Target, the UPF0310 protein UAY_01321 from Bacilli: MNYWIGVASKDHVELGVTGGFSQLCHGKSAPLNKMKKGDWLIYYAPKQRLKSKEPCQKFIALGQVLPGDTYSVEMAPGFVPFRKNIDFLKNIKPVPLQAVSDFPLWQEYRSRLRFGHFQIPKELFDFITSGMKEA

Starting nanobody and first template, numbered sequentially: QVQLVETGGGSVQAGDSLTLSCAASERLSDSFIVGWYRQVPGKEREPVAALFLLSDETNYADSVEGRFTISRDNAKNTMYLRMSSLKPEDTAVYYCAAIYYTSTSGEYDYWGQGTQVTVSS

All structures and binding outcomes here were predicted by computation, not measured.

## Mutant 1: A50E+D56F+Y100D

In the nanobody's CDR2, A50 rested against target A76 and D56 formed a salt bridge with target K51, while Y100 in CDR3 only grazed target M75. The mutant underperformed the template in silico and could not be placed reliably. A charge beside nonpolar A76 or the loss of the salt bridge may have been responsible.

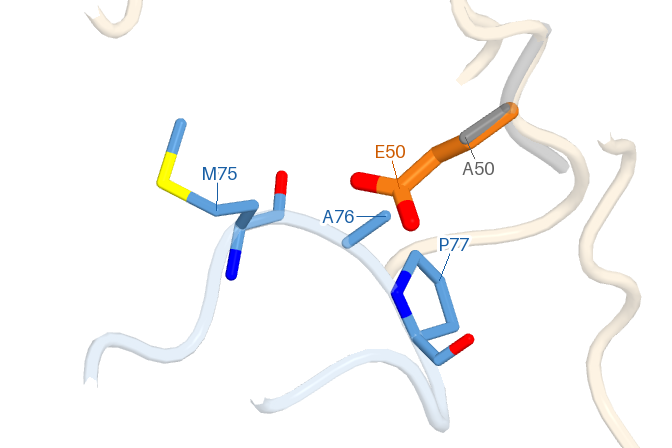
A50E overlaid on the template's pose near target M75, A76 and P77, with the old side chain gray, the new one orange and target residues blue. These views use one predicted model apiece and draw its polar contacts as dashes; some don't hold up in repeat predictions, and the text doesn't count them.

## Mutant 2: E57R+I99K+T104R

E57 had no steady partner, I99 lay against target M75, and T104 brushed target V73. Predicted affinity rose, and this became the template. R57 packed against target F79, while K99 kept the M75 contact and hydrogen-bonded to the backbone of target E74 and M75. R104 hydrogen-bonded to target Y71, N85 and the G19 backbone, partners probably beyond a threonine's reach.

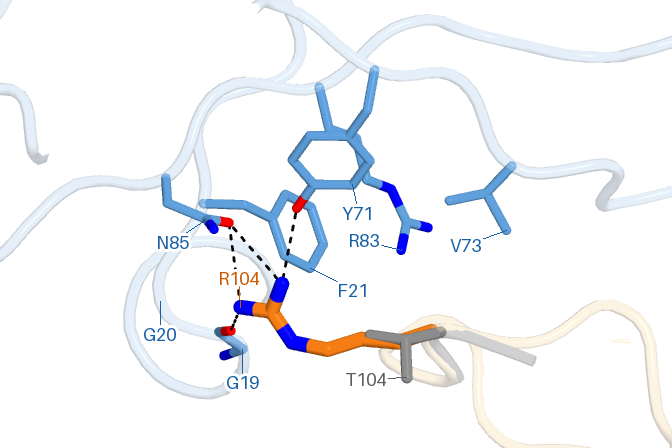
T104R with target G19, Y71, V73 and N85.

## Mutant 3: R57E+K99I

Reverting R57, which touched target F79, and K99, which bonded to target E74 and M75, left T104R as the only change from the start. The mutant scored level with the template, which was retained. E57 lost its contact, I99 still packed against M75, and binder Y108 regained a hydrogen bond to the M75 backbone. T104R therefore seemed to account for most of the earlier gain.

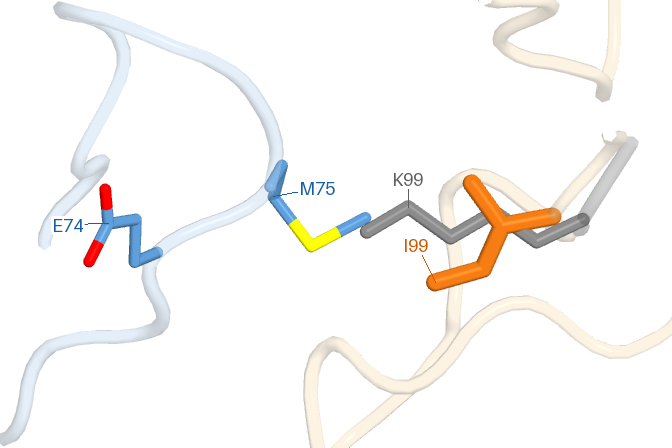
K99I beside target E74 and M75.

## Mutant 4: L53I+R104Y

L53 hydrogen-bonded through its backbone to target K51, and R104 bonded to target G19, Y71 and N85. Predicted affinity fell sharply, and no dependable pose emerged. Tyrosine cannot reproduce arginine's spread of hydrogen-bond donors, a plausible cause, although the β-branched I53 might also have strained CDR2.

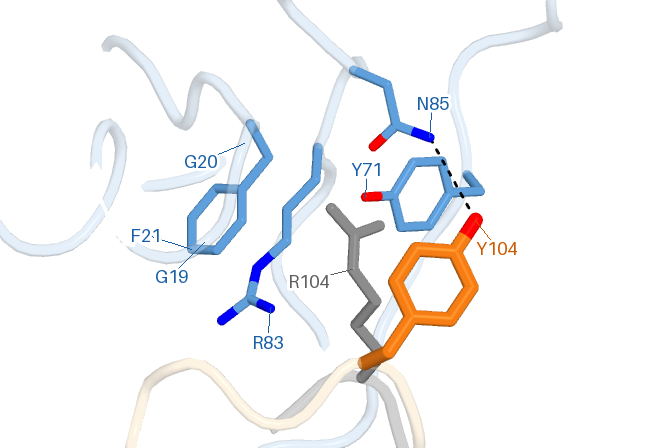
R104Y with target G19, Y71 and N85.

## Mutant 5: D56Y+Y101R

D56 paired with target K51. Y101 hydrogen-bonded to target H12 and Q23, packed against H12, L15 and M75, and made a backbone bond to target R83. This mutant scored far below the template, with its placement uncertain. Removing a salt bridge while exchanging a well-connected aromatic ring for a flexible cation probably cost too much, though the two effects could not be separated.

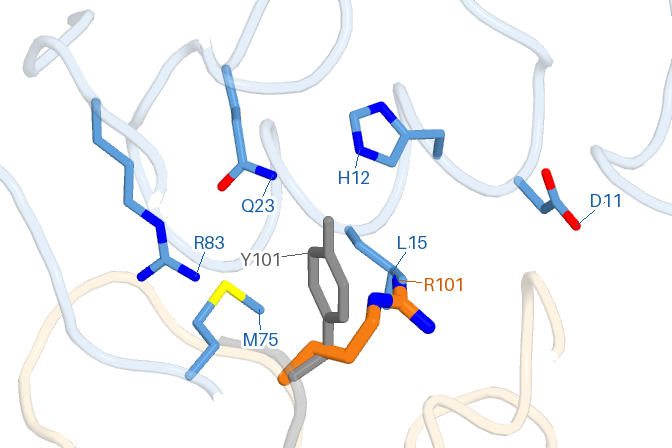
Y101R overlaid on the template's pose, with target H12, L15, Q23 and R83.

## Mutant 6: S55D+S105T

S55 sat against target L50, and S105 made only glancing contact with target V73. The pair outperformed the template by a wide margin in silico and was carried forward. D55 now packed against target K51, T105 still only skimmed V73, and binder T102 picked up target T18. Binder L53 lost its bond to K51, D56 its packing there, and L54 its contact with L50. An acid near K51 or a stiffer CDR3 might have helped, but the contacts did not explain so large a gain.

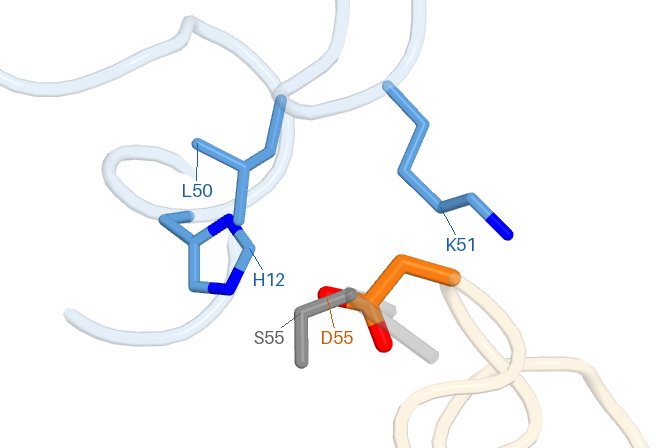
S55D beside target H12, L50 and K51.

## Mutant 7: S31R+I33M

In CDR1, S31 lay at the fringe of target L15 and I33 touched target M75. Predicted affinity fell. R31 packed against L15 and M33 against M75, but binder A50 and F52 lost target A76, and F52 traded M75 for L15. The longer side chains may have crowded CDR2 away from its patch.

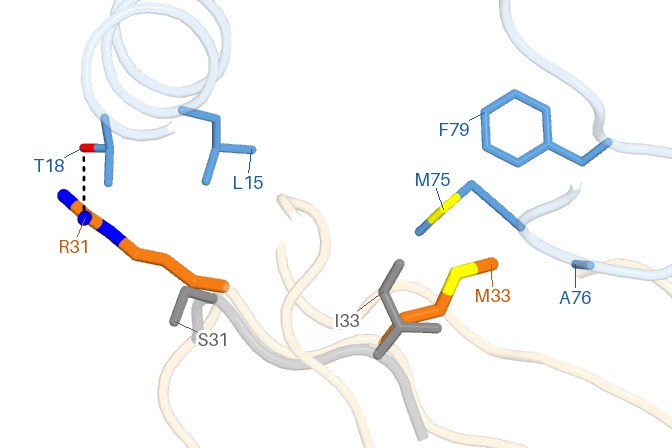
S31R and I33M with target L15, M75, A76 and F79.

## Mutant 8: A50Y+S103T

A50 contacted target A76, and the backbone of S103 bonded to target R83. In silico, the mutant underperformed badly. Y50 reached target A76 and P77, and T103 kept the backbone bond while adding target M75. However, binder N59 lost its packing on P77, and T102 left target T18. The added bulk may have displaced neighbors, offsetting the new contacts.

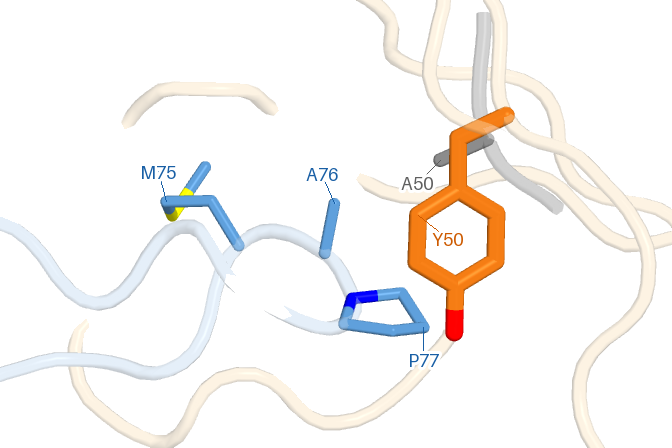
A50Y beside target M75, A76 and P77.

## Mutant 9: N59V+R104I

N59 lay against target A76 and P77, while R104 hydrogen-bonded to target N85 and the G19 backbone. The result was a steep fall in predicted affinity, without a trustworthy pose. Neither new side chain can hydrogen-bond, and a second setback on replacing R104 suggested that its polar contacts mattered, though N59V could have contributed.

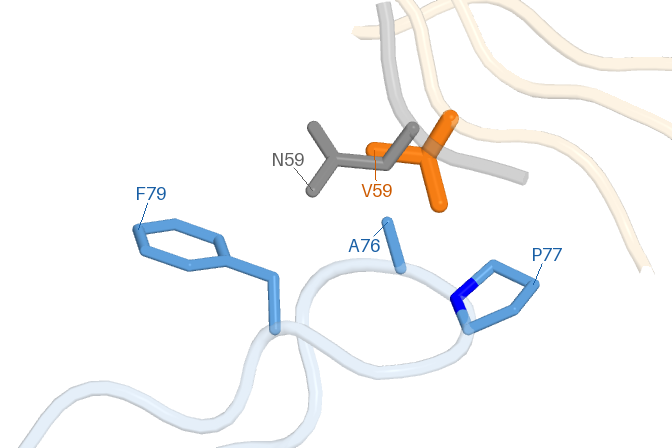
N59V with target A76, P77 and F79.

## Mutant 10: I33V+D55S

I33 packed against target M75, and D55 against target K51. The mutant scored above the template and replaced it. V33 scarcely reached M75, S55 returned to target L50, and binder K99 lost its bond to target E74. Binder L53 and L54 recovered their contacts with K51 and L50 respectively, and binder D30 gained a salt bridge to K51. That restored network may explain the gain. D55 was evidently dispensable here, hinting that S105T had contributed to mutant 6.

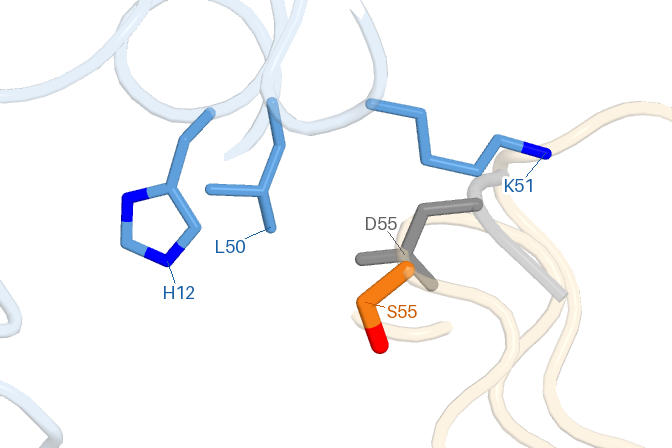
D55S beside target H12, L50 and K51.

## Mutant 11: S31G+F52Y

S31 lightly touched target L15, whereas F52 nestled against target M75, A76 and F79. Predicted affinity dropped far below the template's, and the pose was unresolved. A hydroxyl may have been hard to accommodate in this nonpolar patch, or glycine may have loosened CDR1.

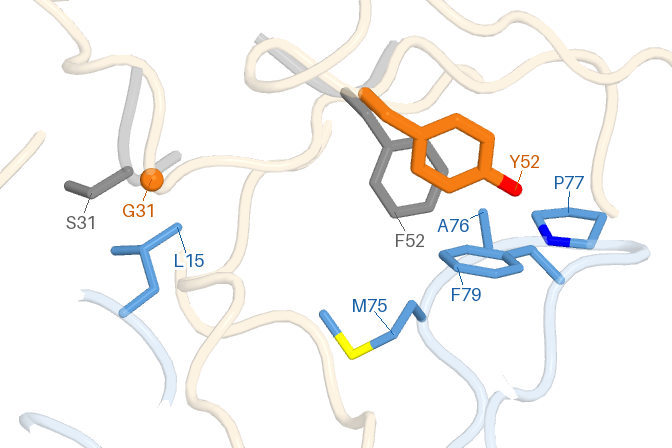
S31G and F52Y with target L15, M75, A76 and F79.

## Mutant 12: S103A+T105I

S103 bonded to target R83 through its backbone, and T105 just brushed target V73. The mutant heavily underperformed in silico and gave no reliable pose. The old contacts did not explain this, since alanine can make the same backbone bond. Both mutations removed hydroxyls, which perhaps helped shape CDR3.

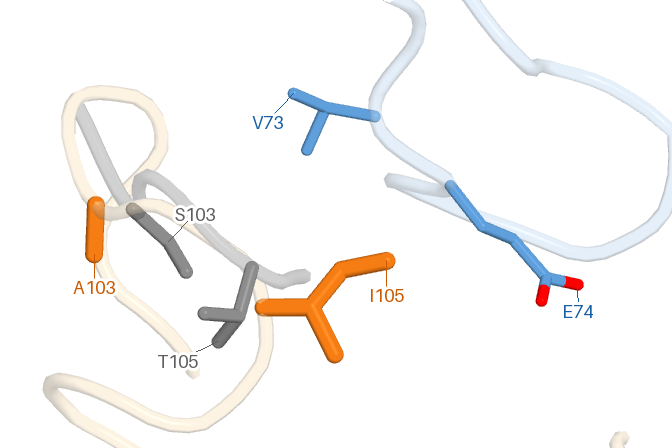
S103A and T105I near target V73 and E74.

## Mutant 13: S55Q+Y101S

S55 touched target L50, and Y101 engaged target H12, L15, Q23 and R83. This mutant scored far below the template. The modelled nanobody adopted a different pose, with Q55 on target F127 and the A99 backbone, and S101 barely reaching target Q98. Losing the tyrosine probably removed an anchor for the original site.

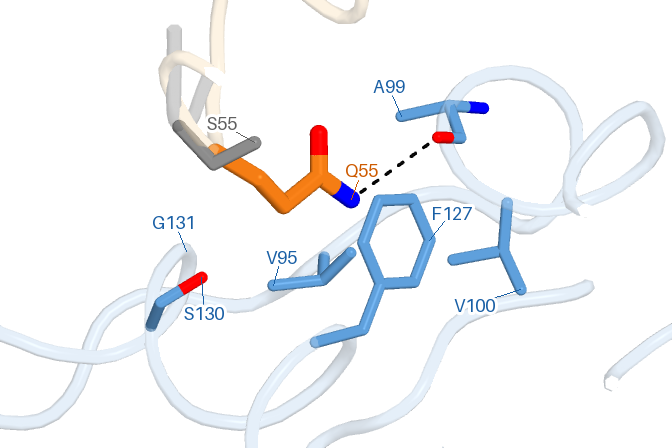
S55Q with the template overlaid on the new pose, near target A99, V100 and F127.

## Mutant 14: S31G+F52I

The template's S31 grazed target L15, and its F52 contacted target M75, A76 and F79. Predicted affinity was essentially unchanged, so the template stayed. G31 remained peripheral, I52 kept only F79, and binder K99 regained its bond to the target E74 backbone. A nonpolar side chain without a ring seemed sufficient, and the tolerance of S31G here pointed to F52Y as the problem in mutant 11.

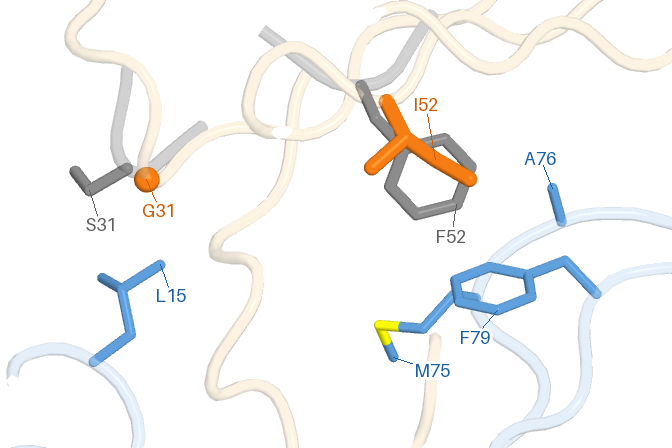
S31G and F52I with target L15, M75, A76 and F79.

## Mutant 15: F52M+L53D

F52 covered target M75, A76 and F79, and the L53 backbone bonded to target K51. Predicted affinity fell steeply. M52 retained only F79, and D53 kept the backbone bond, but binder D30 lost its salt bridge to K51 and S55 left target L50. Because I52 had shed the same packing without penalty, L53D was the likelier cause, perhaps by disturbing the charges around K51.

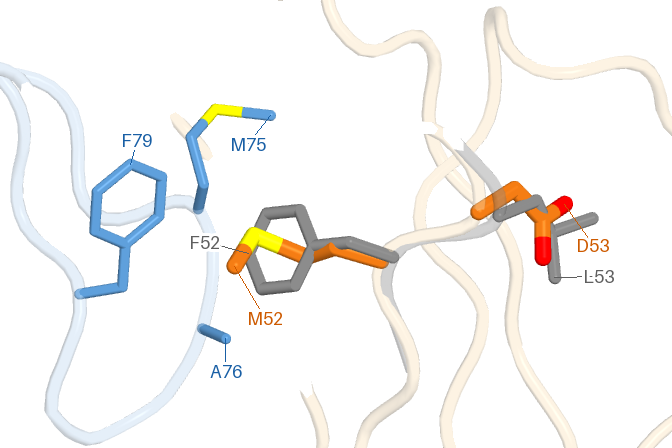
F52M and L53D with target M75, A76 and F79.

## What the predictions favored

The best design was mutant 10, which carried I33V+E57R+I99K+T104R+S105T and far outperformed the start in silico: QVQLVETGGGSVQAGDSLTLSCAASERLSDSFVVGWYRQVPGKEREPVAALFLLSDRTNYADSVEGRFTISRDNAKNTMYLRMSSLKPEDTAVYYCAAKYYTSRTGEYDYWGQGTQVTVSS

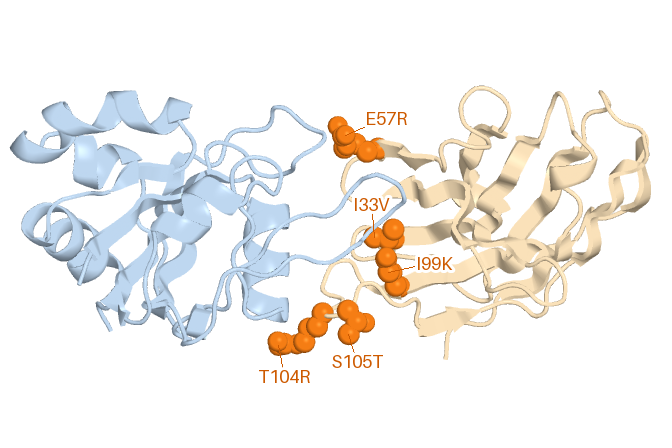
The final complex, with the target pale blue, the binder pale orange and side chains that differ from the start as orange spheres.

In CDR3, the predictions favored tyrosine at 101 against target H12, L15 and Q23, and arginine at 104 reaching the target G19 backbone. T104R was the best-supported single gain. S103 and T105 also appeared worth keeping, possibly for loop shape.

In CDR2, they favored a small residue at 50 and phenylalanine or isoleucine at 52, facing the target's nonpolar M75, A76 and F79, with binder N59 bonding to the target P77 backbone. Binder L54 and S55 covered target L50, while binder D30, D56 and the L53 backbone held target K51. Binder positions 57 and 99 were more forgiving.

The predictions disfavored bulk or charge at binder position 50, tyrosine at 52, an acid at 53, aromatics in place of D56, longer side chains at 31 and 33, and replacement of Y101 or R104. Each of these was tested alongside other mutations, so the individual warnings remain inferences.